# A nanobody against a TonB C-terminal domain-containing protein

The target is a TonB C-terminal domain-containing protein from Sphaerotilaceae.

Target sequence: MIPPAPVPAPAPLLGVNGLPLPKTPRTAAELRQQAAERMVAANPTHSYMGKPQDILLAIPVLEVELHADGSIKRINVLRRPGQAPETLQIAIEALHRAAPFGDVSHLPTPWTFIETFLFNDDRKFKPRTLDGG

Starting nanobody, numbered sequentially along the chain: QVQLQESGGGLVQAGGSLRLSCAASGNDVPERMDGWYRQAPGKEREFVASIFELNNGGYADSVKGRFTISRDNAKNTVYLQMNSLKPEDTAVYYCAVHKGFLHMANDLVWYWGQGTQVTVSS

The predicted pose of the binder on its target:
Amino acid sequence: MIPPAPVPAPAPLLGVNGLPLPKTPRTAAELRQQAAERMVAANPTHSYMGKPQDILLAIPVLEVELHADGSIKRINVLRRPGQAPETLQIAIEALHRAAPFGDVSHLPTPWTFIETFLFNDDRKFKPRTLDGG
Amino acid sequence: QVQLQESGGGLVQAGGSLRLSCAASGNDVPERMDGWYRQAPGKEREFVASIFELNNGGYADSVKGRFTISRDNAKNTVYLQMNSLKPEDTAVYYCAVHKGFLHMANDLVWYWGQGTQVTVSS
């Protein structure tokens, strides 16, 4: 018989994607930060957090429009990858796996964020928002 | 600093064409992306088109095949050729420059023009 592990705080509520429900962002910067963190968390097999390689495989840029509740309204492709076109599909699927991004009803419209996907040769992305430089 | 000025808007019949221009003045910014956005009355701003090196920008689905973005680097000017215009293309069109979006720094800056009106009558 294995004794139960101590549970000092209530477990967070989980969404349908297995992530904790998103926190309500207070600013556009918090929205971008939480969205980037959720993309990595929701896509462990297609993301990385180390230093990006000097010459990246692909760098698609996506603009994400949101409904008030933080669900995806539309994804605009601002920049297609110059090679490895499957990286665009990977980035789009990563956004859908990470949604929703938190209630944005109190932020100024339009409710959007832009993310740049830094793809390495293994076709894994790091959101530029999480690259401290 | 970058200053942007749109021109080329006006009134046109459905099915017609217009070419918008966006002249940039001030110092060039390396690693920039130029784009066009539009806002119809009572609607949110929406993306229209973007351009970057090697013609790897993008278009909104609603304008693909009808609109073409291009840039003349010698004149520091970006164009939007709009063909087969529809009444739903009626909007104020804004050019935008995104500074440093490929740079590894976290500082992302947009410069916006003042807009030019496009009206497409049926």

All structures and outcomes here are model predictions, and experiments might show something different.

## Trial 1: F to M at position 52, G to S at 100, F to L at 101

The variant, mutated at 52 in CDR2 and at 100 and 101 in CDR3, is a far poorer predicted binder than the starting design, which remains the template. In the template, binder F52 rests against target R79, F101 covers target V61 and R79, and the backbones of G100 and F101 hydrogen-bond to target R128. The variant has no reliable pose. Losing the flat aromatic rings may matter, but the mutations cannot be judged separately.

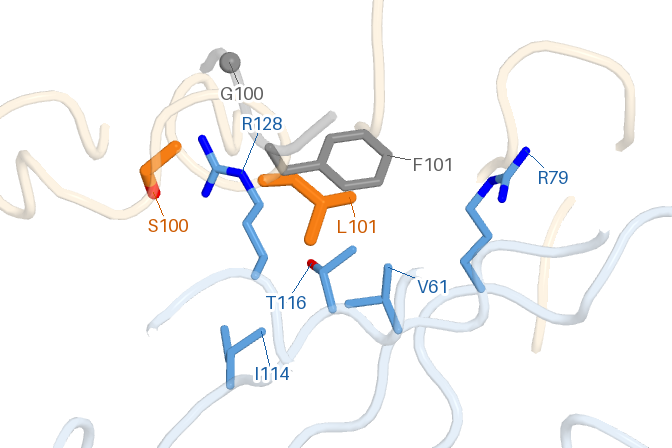
F to L at 101 and G to S at 100, overlaid on the template's pose near target V61, R79 and R128, with old side chains gray, new ones orange and target residues blue. These views use one predicted model apiece and draw its polar contacts as dashes; a bond that most other predictions lack is treated as absent in the text.

## Trial 2: G to S at position 58, A to P at 105

A far poorer predicted binder results from this CDR2 and CDR3 pair, and the template stays. Binder G58 lightly touches target V77 and L78, and A105 grazes target R128. The variant cannot be placed with confidence, and such faint contacts do not explain why.

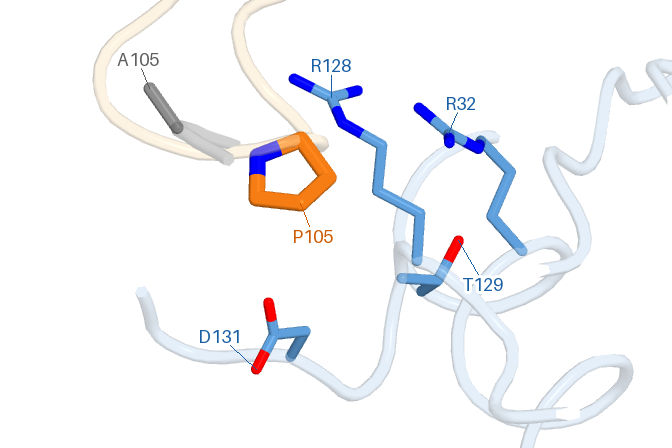
A to P at 105, overlaid on the template's pose near target R32 and R128.

## Trial 3: G to L at position 100, D to L at 107

With these leucines in CDR3, the nanobody is a far poorer predicted binder, so neither is kept. Binder G100 has a backbone hydrogen bond to target R128, while D107 has no stable partner. No dependable pose emerges afterward. Replacing glycine may disturb this particular loop conformation.

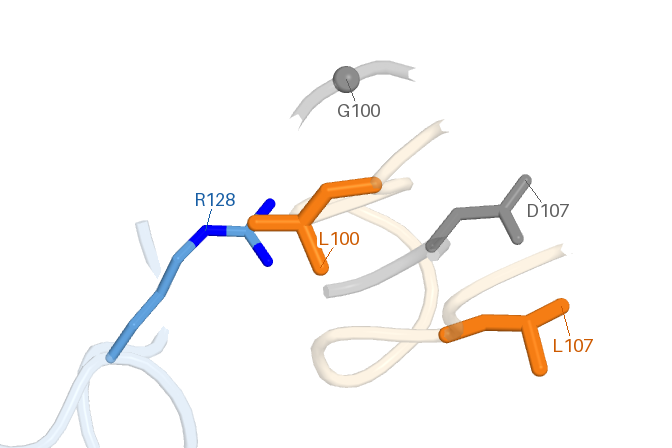
G to L at 100 and D to L at 107, overlaid on the template's pose near target R128.

## Trial 4: L to D at position 54, A to P at 105, N to G at 106

Mutating 54 in CDR2 along with 105 and 106 in CDR3 gives a far better predicted binder, which becomes the template. Binder L54 and N106 had no lasting contacts. Now D54 forms a salt bridge with target R79, and the G106 backbone hydrogen-bonds to target R32. P105, like the alanine before it, only brushes target R128.

Nearby, binder F52 extends its contact to target V61 and L78, and G57 pairs backbone to backbone with target R80. Binder G100 loses its bond to target R128, and F101 leaves target R79. A carboxylate is a natural partner for arginine, though the gain belongs to the whole set. Proline at 105 is evidently tolerable here, which casts suspicion on S58 in trial 2.

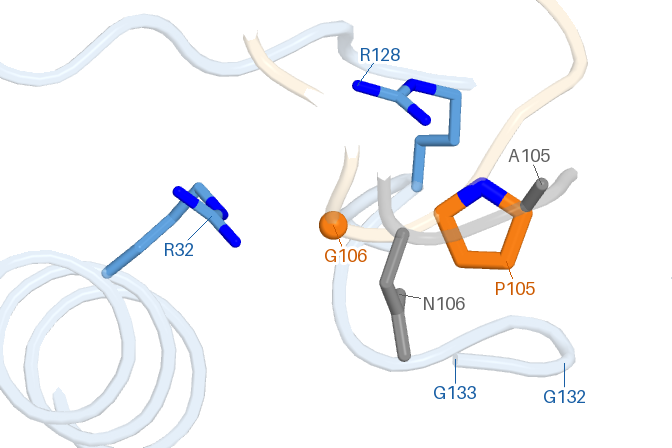
A to P at 105 and N to G at 106 near target R32 and R128, with the earlier binder overlaid on the new pose.

## Trial 5: F to A at position 52, G to R at 57

These CDR2 mutations make a far poorer predicted binder and are dropped. Binder F52 spans target V61, L78 and R79, whereas alanine scarcely reaches R79. Binder R57 merely grazes target L78 and R80, without glycine's backbone bond to R80. The backbone bond from binder G58 to target L78 also goes, as does the contact of binder F101 with target I114, although binder M33 gains target V61. Lost nonpolar coverage and disrupted backbone pairing probably both contribute.

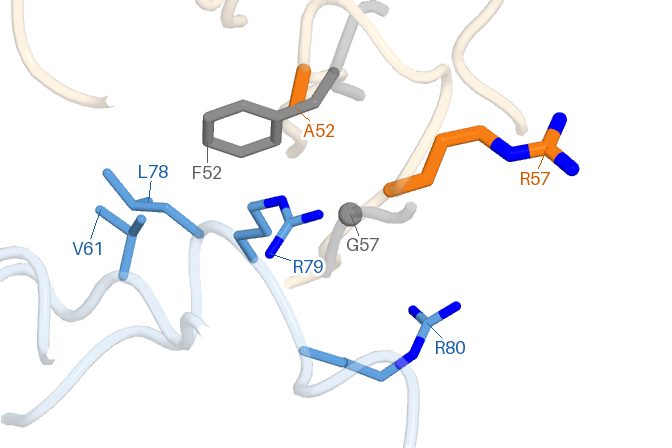
F to A at 52 and G to R at 57, beside target V61, L78, R79 and R80.

## Trial 6: G to K at position 58, F to L at 101, L to V at 102

The template holds, as this CDR2 and CDR3 variant is a far poorer predicted binder. In the template, binder G58 pairs with the backbone of target L78. Binder F101 lies against target V61 and I114 and bonds through its backbone to R128, while L102 skims target V61, T116 and R128. The variant finds no trustworthy pose. Lysine may crowd the backbone pairing, and the smaller CDR3 side chains may cover less surface.

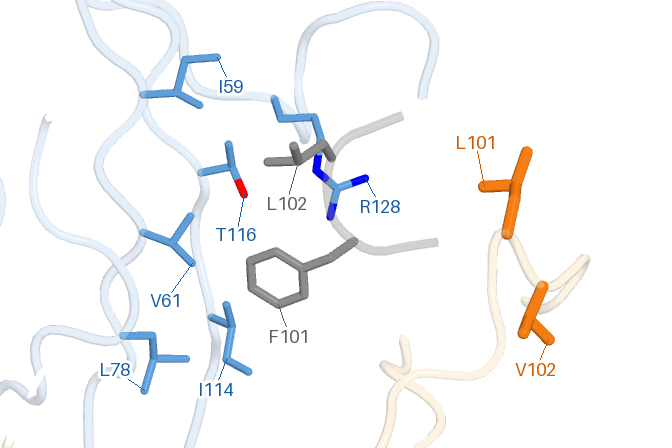
F to L at 101 and L to V at 102, overlaid on the template's pose near target V61, I114, T116 and R128.

## Trial 7: N to Q at position 56, G to L at 58

This CDR2 pair yields a far poorer predicted binder and is set aside. Binder N56 leans on target R79 and hydrogen-bonds to the backbone of R80, while G58 bonds to target L78. The mutated nanobody's placement is uncertain. Serine, lysine and leucine at 58 have now all accompanied large losses, suggesting little room for a side chain, although none is tested alone.

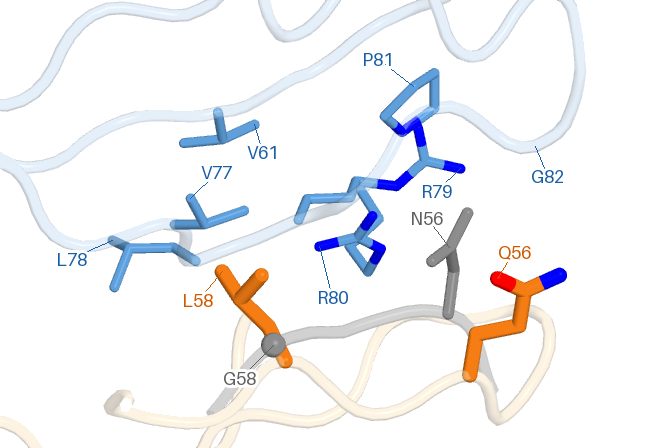
N to Q at 56 and G to L at 58, overlaid on the template's pose near target L78, R79 and R80.

## Trial 8: N to K at position 56, G to L at 57

The result of these neighboring CDR2 mutations is a far poorer predicted binder, leaving the template unchanged. The contacts of binder N56 and G57 with target R79 and R80 give way to an unresolved pose. Lysine would bring positive charge toward those arginines, and leucine would restrict a backbone that glycine leaves flexible.

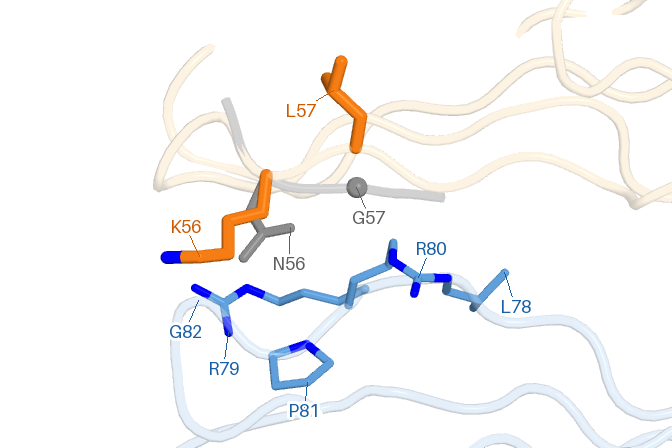
N to K at 56 and G to L at 57, overlaid on the template's pose near target R79 and R80.

## Trial 9: S to G at position 50, G to A at 57, F to Y at 101

Mutated at 50 and 57 in CDR2 and 101 in CDR3, the nanobody is a far poorer predicted binder and is not retained. Binder S50 sits against target L78 and hydrogen-bonds to its backbone, which a glycine, lacking the hydroxyl, could not do in the same way. The variant also alters binder G57, the partner of target R80, and adds a polar group to F101 beside nonpolar target V61 and I114. With no convincing pose, the cause remains open.

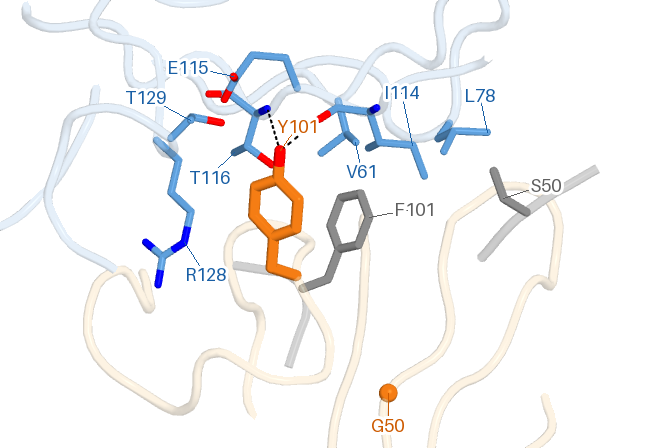
F to Y at 101 and S to G at 50, beside target V61, L78, I114 and R128.

## Trial 10: M to Y at position 33, S to Y at 50, W to A at 110

One mutation in each CDR produces a far poorer predicted binder, and the template stands. Binder M33 and S50 both meet target L78, and W110 lies against target I114. The variant has no settled pose. The tyrosines may overfill the space around that leucine, while alanine gives up tryptophan's broad surface.

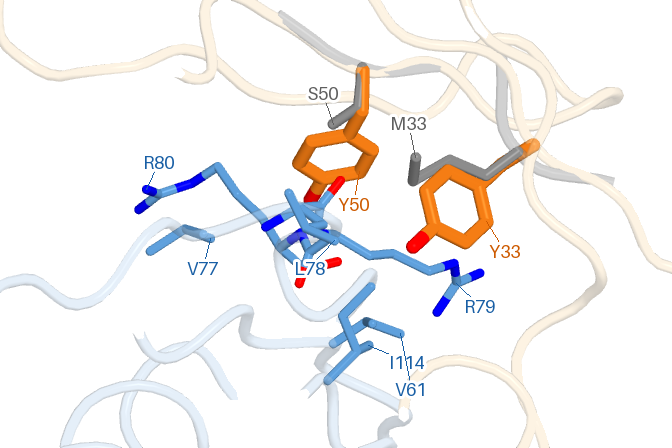
S to Y at 50 and M to Y at 33, overlaid on the template's pose near target V61, L78 and R79.

## Trial 11: N to S at position 56, G to H at 106

This CDR2 and CDR3 combination is a far poorer predicted binder and goes no further. Binder N56 engages target R79 and R80, and the G106 backbone bonds to target R32, but the variant cannot be positioned reliably. Longer and shorter replacements at 56 have both appeared in losing variants, so asparagine's reach may suit the site. Histidine could also alter the CDR3 turn.

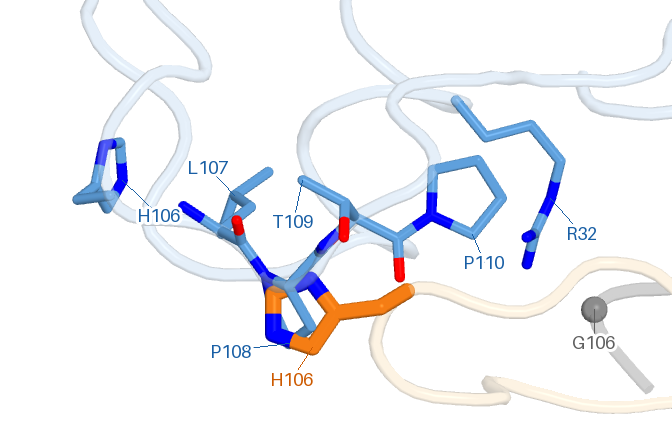
G to H at 106, overlaid on the template's pose near target R32.

## Trial 12: G to W at position 57, Y to N at 59, P to Y at 105

Changing 57 and 59 in CDR2 and 105 in CDR3 gives a poorer predicted binder, so the template is kept. Binder W57 preserves the backbone bond to target R80 and also lies against that residue, so glycine is not essential for the pairing. Where binder Y59 grazed target V77, N59 bonds to its backbone and to R80. Binder 105 trades a light touch on target R128 for one on R32.

Binder F47 gains contact with target V77, and the M104 backbone bonds to target R32. However, binder N56 loses its bond to target R80, and F101 leaves target I114. The contacts alone do not explain the net loss.

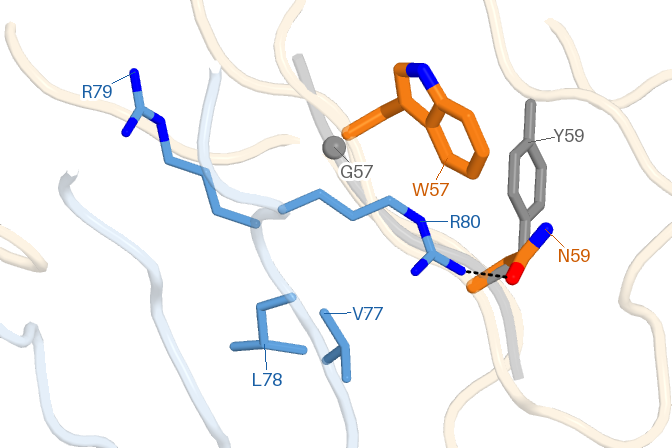
G to W at 57 and Y to N at 59, beside target V77 and R80.

## Trial 13: M to I at position 33, F to S at 52

A far poorer predicted binder comes of this CDR1 and CDR2 pair, which is discarded. Binder M33 touches target L78, and F52 covers target V61, L78 and R79. No credible pose remains afterward. Serine, like methionine and alanine before it, lacks the ring that seems to suit this patch, though isoleucine may share the blame.

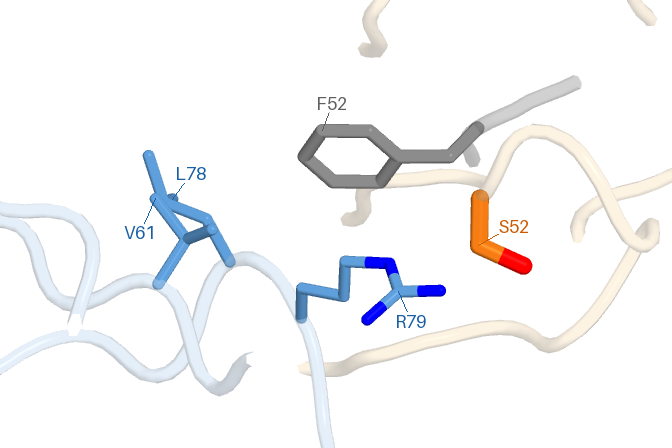
F to S at 52, overlaid on the template's pose near target V61, L78 and R79.

## Trial 14: H to Y at position 98, G to L at 100

These CDR3 mutations give a better predicted binder, and it becomes the template. Binder Y98 keeps histidine's contact with target I114, using a larger ring. Binder G100 had no stable contact, while L100 reaches target V61. Added nonpolar contact plausibly offsets what is lost: binder F52 with target L78, binder F101 with target I114, and the bond from binder G106 to target R32.

Leucine at 100 also appeared in trial 3. Here the glycine it replaces has already lost its bond to target R128, which may make the mutation less costly.

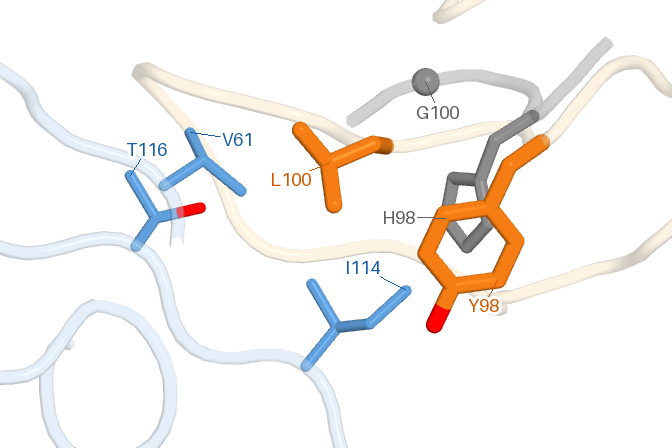
H to Y at 98 and G to L at 100, beside target V61, I114 and T116.

## Trial 15: R to E at position 32, D to L at 107

The variant, mutated at 32 in CDR1 and 107 in CDR3, is a better predicted binder and takes over as the template. Neither old residue had a steady partner. Binder E32 now forms a salt bridge with target R128, while L107 brushes target A29 and R32. Binder L100 settles against target R128 and F52 regains target L78, though binder E44 comes near the like-charged target E65.

The charge reversal is an attractive explanation, but it is not isolated. Both leucines from trial 3 are now present, showing how much a mutation's effect can depend on its surroundings.

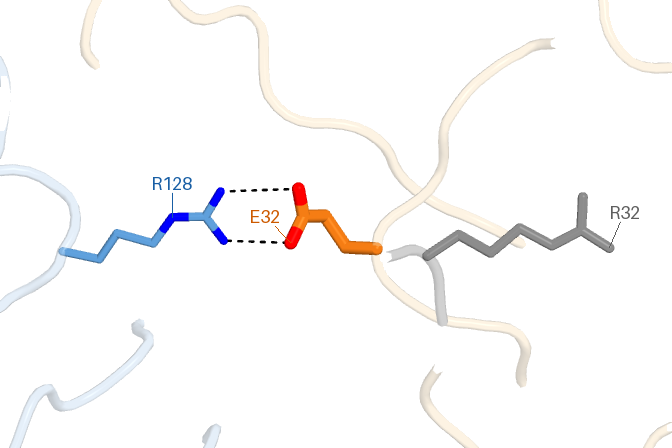
R to E at 32, beside target R128.

## Trial 16: E to L at position 31, M to I at 33

With this CDR1 pair, the nanobody is a far poorer predicted binder, and the template stays. Binder E31 has no persistent contact, and M33 rests on target L78. The variant lacks a well-defined pose. Branched isoleucine or bulky tyrosine may fit there less well than flexible methionine, although other mutations accompany both.

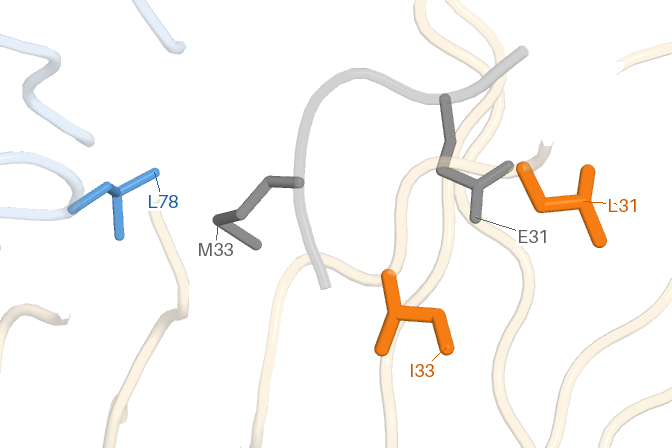
M to I at 33 and E to L at 31, overlaid on the template's pose near target L78.

## What the target asks of a binder

The best design carries the mutations of trials 4, 14 and 15. It is a far better predicted binder than the start, and its interface is modelled with confidence.

Its sequence: QVQLQESGGGLVQAGGSLRLSCAASGNDVPEEMDGWYRQAPGKEREFVASIFEDNNGGYADSVKGRFTISRDNAKNTVYLQMNSLKPEDTAVYYCAVYKLFLHMPGLLVWYWGQGTQVTVSS

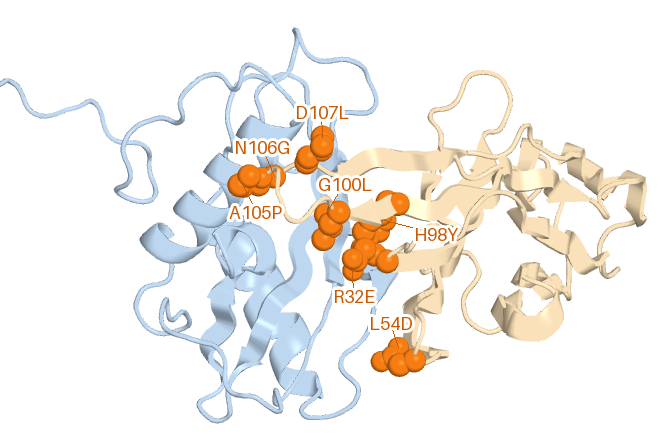
The final complex, with the target pale blue, the binder pale orange and side chains that differ from the start as orange spheres.

The predictions favor nonpolar coverage of the target's strands. Binder M33, F47, S50 and F52 surround target L78, with F52 also reaching V61 and R79. Binder Y98, L108 and W110 gather around target I114.

They also favor close backbone pairing in CDR2. Binder G57 and G58 bond to target R80 and L78, supported by the small hydroxyl side chain of S50 and by N56 against target R79. In CDR3, binder L100 lies against target R128, and the G106 backbone again bonds to target R32 in the final model.

Acidic side chains suit the target's positive charges: binder D54 meets target R79, binder E32 meets target R128, and framework E44 meets target K73. Framework Y37 hydrogen-bonds to target E63. Like charges remain close between binder E44 and target E65, and between binder K64 and target R80.

The predictions argue against removing the ring at binder 52, adding a side chain at 58, or placing positive charge at 56 or 57. Variants that replace binder M33, S50, N56, G57 or F101 all fare worse. Because every trial combines mutations, these preferences are inferences from recurring patterns, and they may shift as the surrounding loops change.